Mutating an antibody against a FluMu N-terminal domain

A helical methionine, within reach of both antibody chains, marks our site on the Mu-like prophage FluMu N-terminal domain-containing protein of Pseudomonas. All structures and binding outcomes here come from computation, not measurement.

Target sequence: MTKIRALRQFSHYHAGSFDQFEVRVVKDEYAEALIGMGLAEDVDADPILKPEPEPEPEPEPEPTTPVDLEKKGSKK

Starting antibody Fv: VH: EVQLVESGGGLVQPGGSLRLSCAASGYEHGIYLVHWVRQAPGKGLEWVGMIVFERGSERFNPNFKDRFTISADTSKNTAYLQMNSLRAEDTAVYYCATDSDEGPQFAYWGQGTLVTVSS VL: DIQMTQSPSSLSASVGDRVTITCKSSQSLYTKLFGKNVLAWYQQKPGKAPKLLIYWASTLQSGVPSRFSGSGSGTDFTLTISSLQPEDFATYYCQQLYSQPFTFGQGTKVEIK

The two are predicted to dock like this:
Amino acid sequence: MTKIRALRQFSHYHAGSFDQFEVRVVKDEYAEALIGMGLAEDVDADPILKPEPEPEPEPEPEPTTPVDLEKKGSKK
Amino acid sequence: EVQLVESGGGLVQPGGSLRLSCAASGYEHGIYLVHWVRQAPGKGLEWVGMIVFERGSERFNPNFKDRFTISADTSKNTAYLQMNSLRAEDTAVYYCATDSDEGPQFAYWGQGTLVTVSS
Amino acid sequence: DIQMTQSPSSLSASVGDRVTITCKSSQSLYTKLFGKNVLAWYQQKPGKAPKLLIYWASTLQSGVPSRFSGSGSGTDFTLTISSLQPEDFATYYCQQLYSQPFTFGQGTKVEIK
Repeated sequence: MTKIRALRQFSHYHAGSFDQFEVRVVKDEYAEALIGMGLAEDVDADPILKPEPEPEPEPEPEPTTPVDLEKKGSKK
Repeated sequence: EVQLVESGGGLVQPGGSLRLSCAASGYEHGIYLVHWVRQAPGKGLEWVGMIVFERGSERFNPNFKDRFTISADTSKNTAYLQMNSLRAEDTAVYYCATDSDEGPQFAYWGQGTLVTVSS
Repeated sequence: DIQMTQSPSSLSASVGDRVTITCKSSQSLYTKLFGKNVLAWYQQKPGKAPKLLIYWASTLQSGVPSRFSGSGSGTDFTLTISSLQPEDFATYYCQQLYSQPFTFGQGTKVEIK
């Protein structure tokens, strides 16, 4: 099971729809597919909490990045 | 109607740096993300990377992650591609693109901006 | 990385001909999650940005003429132009969006005889 954050709104057959930045726990194979397609990111790969690093570099280093809960779906 | 406009291209010497901009307009609800794609003269298309607005989550084609950085200013609906340590091989037209709500694709493209790396 | 190989690299055809371009991926592009193949086709004319024609392997983009169609699944995909028109002179690219990095085929140049 992998905790993911949606990067944009989408729907899929088994879990219904995701809002942008919604966090859910999904099967590893679904997480791998969504992350690969650029629809989601792995929440536990956040460098702030010293997760096992991914080989996928990215990067980001952003400031408080993505933990923000923006329920106001102004970006769809 | 969605519009993307790249800017910031030009002539730069090897080893130099350049920042490209991709300004988006025509979105009723704002833009979710931007991709950068380049095309060397007479060659095919190569995905450079992407950024998700609001969170600044970026992803790169591994070929570029050491030299290029993607960022965004959500308040301006603008993404940026910072290119460092430029090489002659980086000479290309750089496009920004984004998807539509209808599926995985690049439905919207800018006109491109030319980067020439030459001594 | 998923490699995308197009055939042919170029072709010449007459107005009215049926044209077929193939695209082969180094691994399957089918995702059970959506029940679809994550492949797009683009047309590019000289000096212009690419234009989306087909996504999800077979879904026609709004505003694209119905003479364009996409088919295939798994690793083998085809773009077909049922009756070639003068304005279809261009280079065509397939792209997988199944997994990053999102790779393109090398392109197929279509020339009118």

Numbering runs sequentially along each chain. Antibody residues are labelled heavy or light, and unlabelled residues are the target's. At the start, that methionine, Met37, lies against heavy Pro104 and light Phe34, Val38, Trp56 and Phe102. Arg8 forms salt bridges with heavy Asp99 and Asp101, while heavy CDR-H2 covers Leu7 and Phe21. Each step mutates the best design so far, which we call the parent sequence.

We begin with heavy Glu54→Phe/Ser100→Val: predicted affinity falls below that of the parent sequence. The new ring rests on Phe21, as the glutamate did, and the valine, like the serine, only grazes Arg8. The antibody shifts, separating heavy Tyr32 from Arg8 and heavy Pro104 from Met37, so the added hydrophobic bulk seems to buy little.

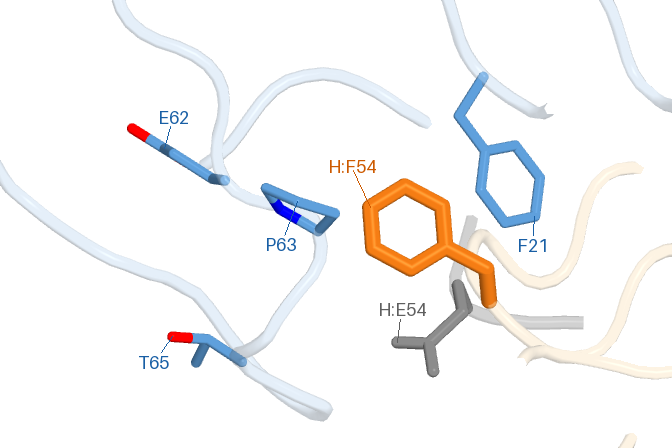
Heavy Glu54→Phe near Phe21, overlaid on the new pose, with the old side chain gray, the new one orange and target residues blue. Here and below, any dashes link polar atoms that lie close in one sampled model; the text follows the consensus of the predictions, so the two can differ.

Judged against the parent sequence, the heavy Phe53→Pro/Asp99→Glu variant has a looser predicted hold. Originally heavy Phe53 brushes Phe21 and heavy Asp99 pairs with Arg8, but the variant cannot be placed reliably. Proline may distort the loop, or glutamate may be too long; we cannot tell.

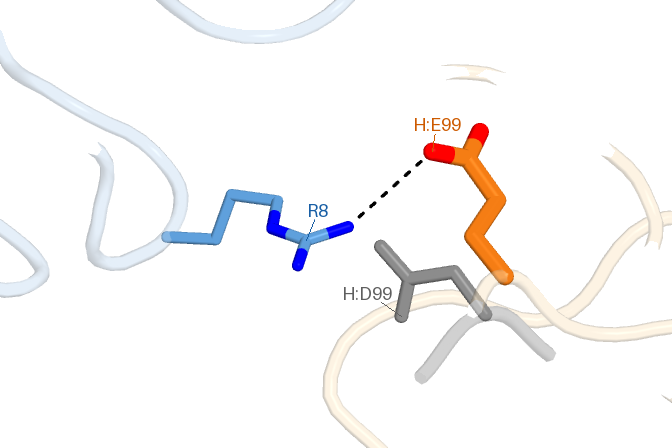
Heavy Asp99→Glu with Arg8.

Carrying heavy Glu54→Ser/Arg59→Met and light Phe102→Leu, the antibody is predicted to bind worse than the parent sequence. The serine still meets Phe21, and the methionine lies against Glu41 but has no charge to offer it. The leucine contacts Gly36 instead of Met37. Heavy Val52 also leaves Phe21, so thinner packing on both chains may be responsible.

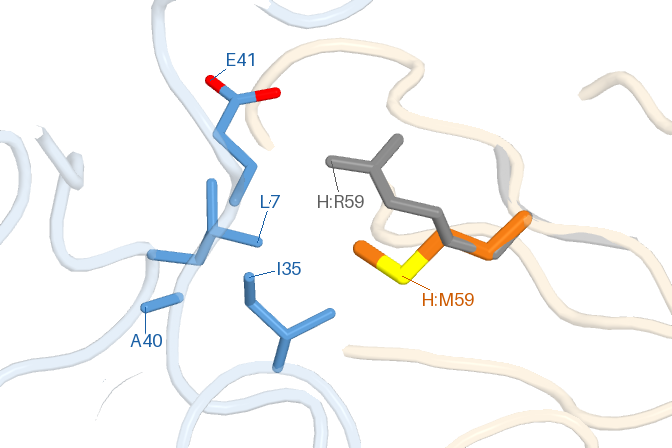
Heavy Arg59→Met, overlaid on the new pose, with Leu7, Ile35, Ala40 and Glu41.

Next is heavy Ser57→Ile/light Gly35→Glu: predicted affinity improves over the parent sequence. A hydrogen bond from the serine to Glu41 gives way to glancing isoleucine contacts with Leu7, Phe21 and Glu41. Neither residue at light 35 makes a steady contact. The gain may come from the adjusted pose, in which heavy Leu33 reaches Arg8 and the light Leu33 backbone bonds to His12. Both mutations are carried forward.

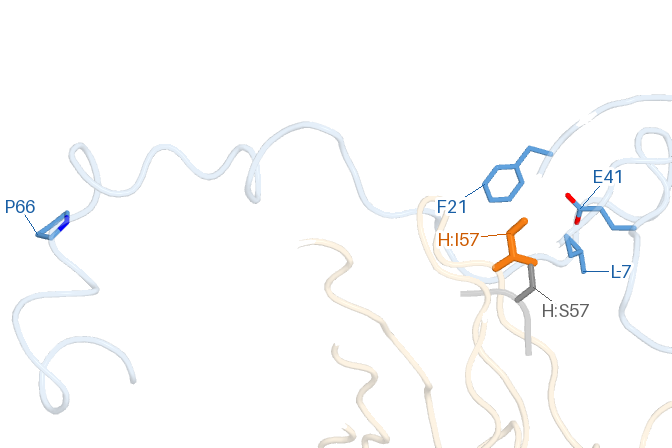
Heavy Ser57→Ile with Leu7, Phe21 and Glu41.

Compared with this new parent sequence, heavy Asp101→Trp/light Phe102→Ile loosens the modelled grip. Tryptophan trades a salt bridge with Arg8 for packing on Gln9, and isoleucine fails to keep the phenylalanine's contact with Met37. Heavy Arg59 also loses a salt bridge to Glu41. New hydrogen bonds elsewhere apparently do not compensate.

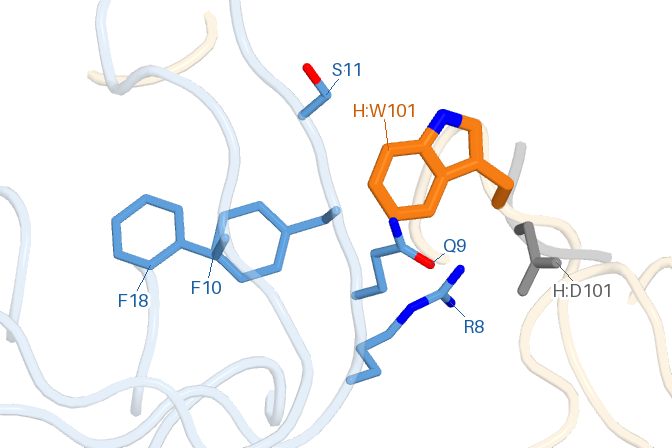
Heavy Asp101→Trp with Arg8, Gln9, Phe10 and Ser11.

With heavy Arg55→Phe/Asp99→Asn, the antibody is expected to bind far worse than the parent sequence. Phenylalanine removes a positive charge near Arg5 and packs on both Arg5 and Phe21. Asparagine hydrogen-bonds to Arg8 but cannot form a salt bridge, and heavy Asp101 loses its bridge too. Leaving Arg8 without either charged partner is a plausible cause, though the two mutations are not separated.

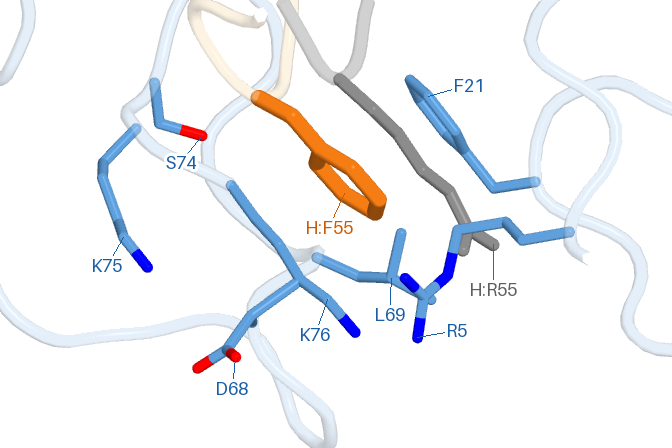
Heavy Arg55→Phe with Arg5 and Phe21.

For light Tyr98→Ile/Phe102→Met, predicted affinity stays near that of the parent sequence, which we keep. The tyrosine only skims Gly36 and Met37, whereas the isoleucine makes a backbone hydrogen bond with Met37. The methionine touches Met37 more faintly than the ring did. Gains and losses seem to cancel.

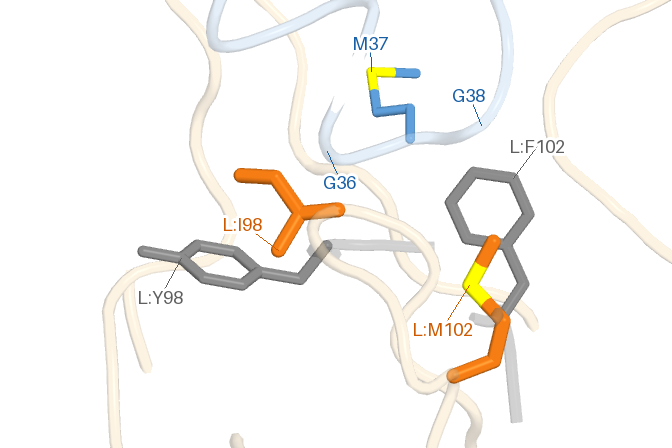
Light Tyr98→Ile/Phe102→Met with Gly36, Met37 and Gly38.

Set beside the parent sequence, the variant with heavy Tyr32→Asn and light Leu97→Lys/Phe102→Leu holds less firmly in the prediction. The tyrosine packs on Arg8, Gln9 and Gln20 and hydrogen-bonds to Gln9; asparagine retains only Gln20. The lysine remains marginal to Met37, and leucine at light 102 again misses it. Either lost ring could matter.

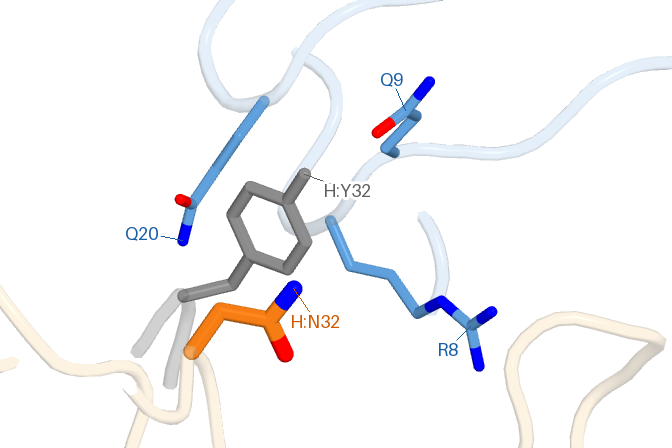
Heavy Tyr32→Asn with Arg8, Gln9 and Gln20.

Bearing heavy Val52→Ile/light Phe34→Tyr, the antibody is predicted to bind much worse than the parent sequence. Isoleucine preserves the valine's contacts with Leu7 and Phe21. Tyrosine keeps His12 and Met37 but loses Leu34 and Leu39, and light Trp56 comes off Met37. A hydroxyl is costly to bury among such nonpolar side chains, which makes the tyrosine the likelier, though unproven, cause.

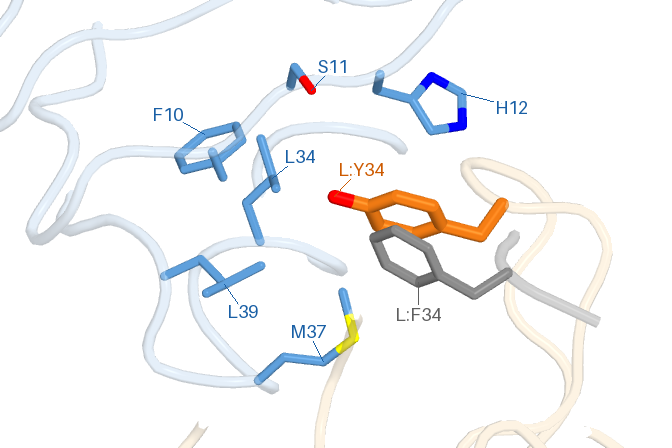
Light Phe34→Tyr with His12, Leu34, Met37 and Leu39.

Now take heavy Tyr32→Gly/Glu58→Thr: computed affinity drops relative to the parent sequence. Glycine gives up all the tyrosine's contacts with Arg8, Gln9 and Gln20, while heavy 58 has no steady partner before or after. The missing ring, or the extra loop flexibility glycine brings, probably explains the drop.

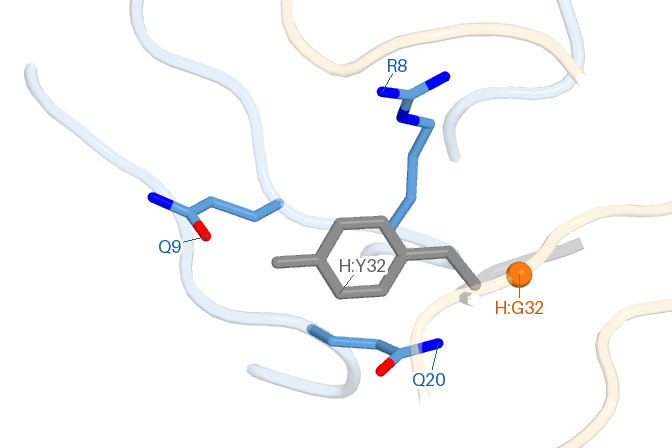
Heavy Tyr32→Gly with Arg8, Gln9 and Gln20.

Judged against the parent sequence, the heavy Tyr32→Leu/Arg55→Ile variant's predicted hold is far looser. Of the tyrosine's partners, leucine reaches only Gln20. Isoleucine stays on Phe21, but heavy Leu33 leaves Arg8 and heavy Arg59 loses its bridge to Glu41. Notice that both variants relieving the apparent repulsion between heavy Arg55 and Arg5 fare badly, although each carries a second mutation.

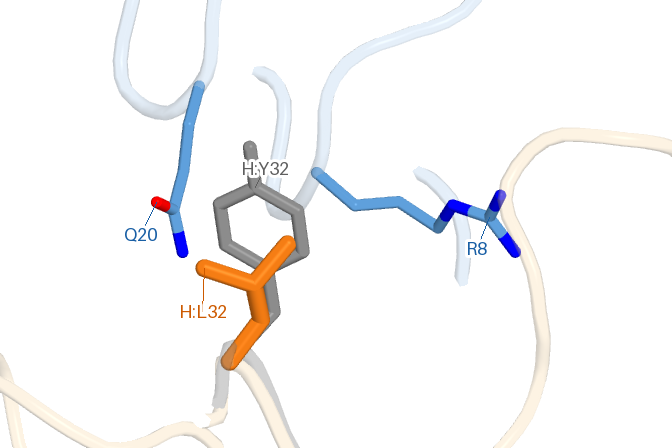
Heavy Tyr32→Leu, overlaid on the new pose, with Arg8 and Gln20.

Carrying heavy Asp101→Glu and light Leu33→Ile/Lys36→Glu, the antibody is predicted to bind better than the parent sequence. Heavy Glu101 exchanges the Arg8 salt bridge for a backbone hydrogen bond with Ser11, so that bridge appears dispensable. Light Ile33 keeps Tyr30 and Leu34 and swaps His12 and Ala33 for Ala15. Where lysine made no steady contact, light Glu36 packs against His12 and hydrogen-bonds to it, a natural role for a carboxylate beside histidine. Light Phe34 adds Phe10 and Ala15. The three mutations share the credit and are carried forward.

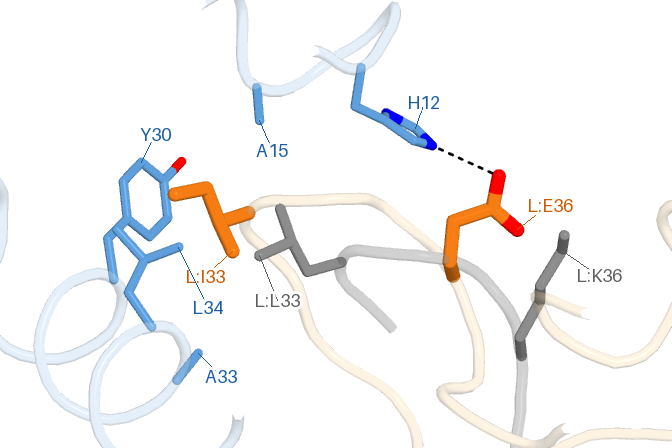
Light Leu33→Ile/Lys36→Glu with His12, Ala15, Tyr30, Ala33 and Leu34.

With heavy Ile57→Val/light Glu35→Tyr, predicted affinity is lower than for the updated parent sequence. Valine settles on Leu7 but drops the faint contacts with Phe21 and Glu41. Tyrosine lies on His14, as the glutamate by now does. The cost may be indirect, since heavy Pro104 leaves Met37 and light Ile33 leaves Ala15.

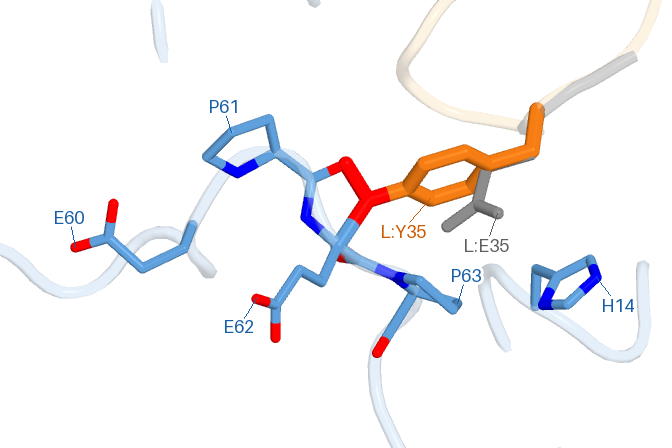
Light Glu35→Tyr, overlaid on the new pose, with His14.

Relative to the parent sequence, heavy Phe53→Tyr/light Tyr98→Phe leaves the modelled hold about as firm, and is not kept. Heavy 53 loses slight contacts with Gln20 and Phe21, while light 98 still skirts Ala33, Gly36 and Met37. At such peripheral positions, a hydroxyl seems to matter little.

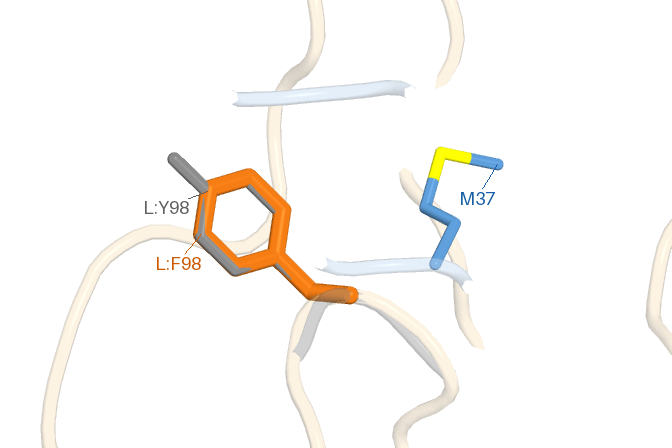
Light Tyr98→Phe, overlaid on the new pose, with Met37.

Given heavy Ile31→Asp/light Leu97→Asn, the antibody is expected to bind better than the parent sequence. The isoleucine has no steady contact, but the aspartate's backbone hydrogen-bonds to Gln20. Light 97 stays marginal to Met37. Heavy Arg59 gains hydrogen bonds to the backbone of Ile35 and Ala40, while heavy Tyr32 stops packing on Arg8, Gln9 and Gln20. That packing is thus apparently replaceable, and the contacts only partly explain the gain. Both mutations are kept.

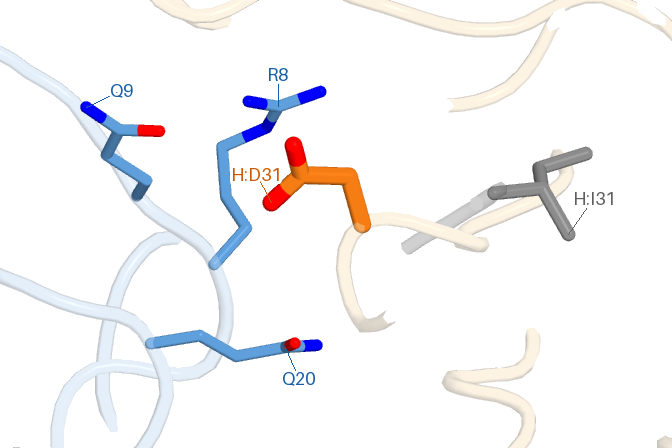
Heavy Ile31→Asp, overlaid on the new pose, with Arg8, Gln9 and Gln20.

This design is the best overall, with much stronger predicted binding than the start and a moderately confident interface. It carries heavy Ile31→Asp/Ser57→Ile/Asp101→Glu and light Leu33→Ile/Gly35→Glu/Lys36→Glu/Leu97→Asn.

Final sequence: VH: EVQLVESGGGLVQPGGSLRLSCAASGYEHGDYLVHWVRQAPGKGLEWVGMIVFERGIERFNPNFKDRFTISADTSKNTAYLQMNSLRAEDTAVYYCATDSEEGPQFAYWGQGTLVTVSS VL: DIQMTQSPSSLSASVGDRVTITCKSSQSLYTKIFEENVLAWYQQKPGKAPKLLIYWASTLQSGVPSRFSGSGSGTDFTLTISSLQPEDFATYYCQQNYSQPFTFGQGTKVEIK

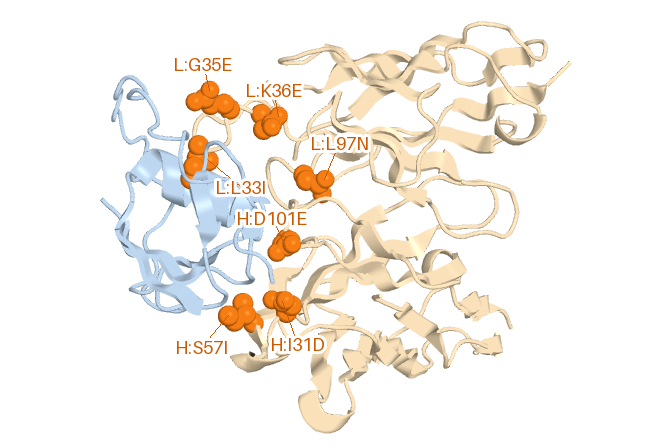
The final complex, with the target pale blue, the antibody pale orange and side chains that differ from the start as orange spheres.

What does this target want? The predictions favor nonpolar cover for Met37 and the nearby Leu34 and Leu39, with phenylalanine at light 34, tryptophan at light 56 and phenylalanine, or perhaps methionine, at light 102. They favor aspartate at heavy 99 for Arg8, glutamates at light 35 and 36 beside His14 and His12, and branched hydrophobic residues at heavy 52 and 57 over Leu7. Heavy Arg59 and Asp31 add hydrogen bonds. Since every step combines mutations, these preferences are inferences. With that caution, the predictions argue against a hydroxyl at light 34, leucine or isoleucine at light 102, shrinking heavy Tyr32, making heavy Arg55 hydrophobic, and leaving Arg8 without an acidic partner.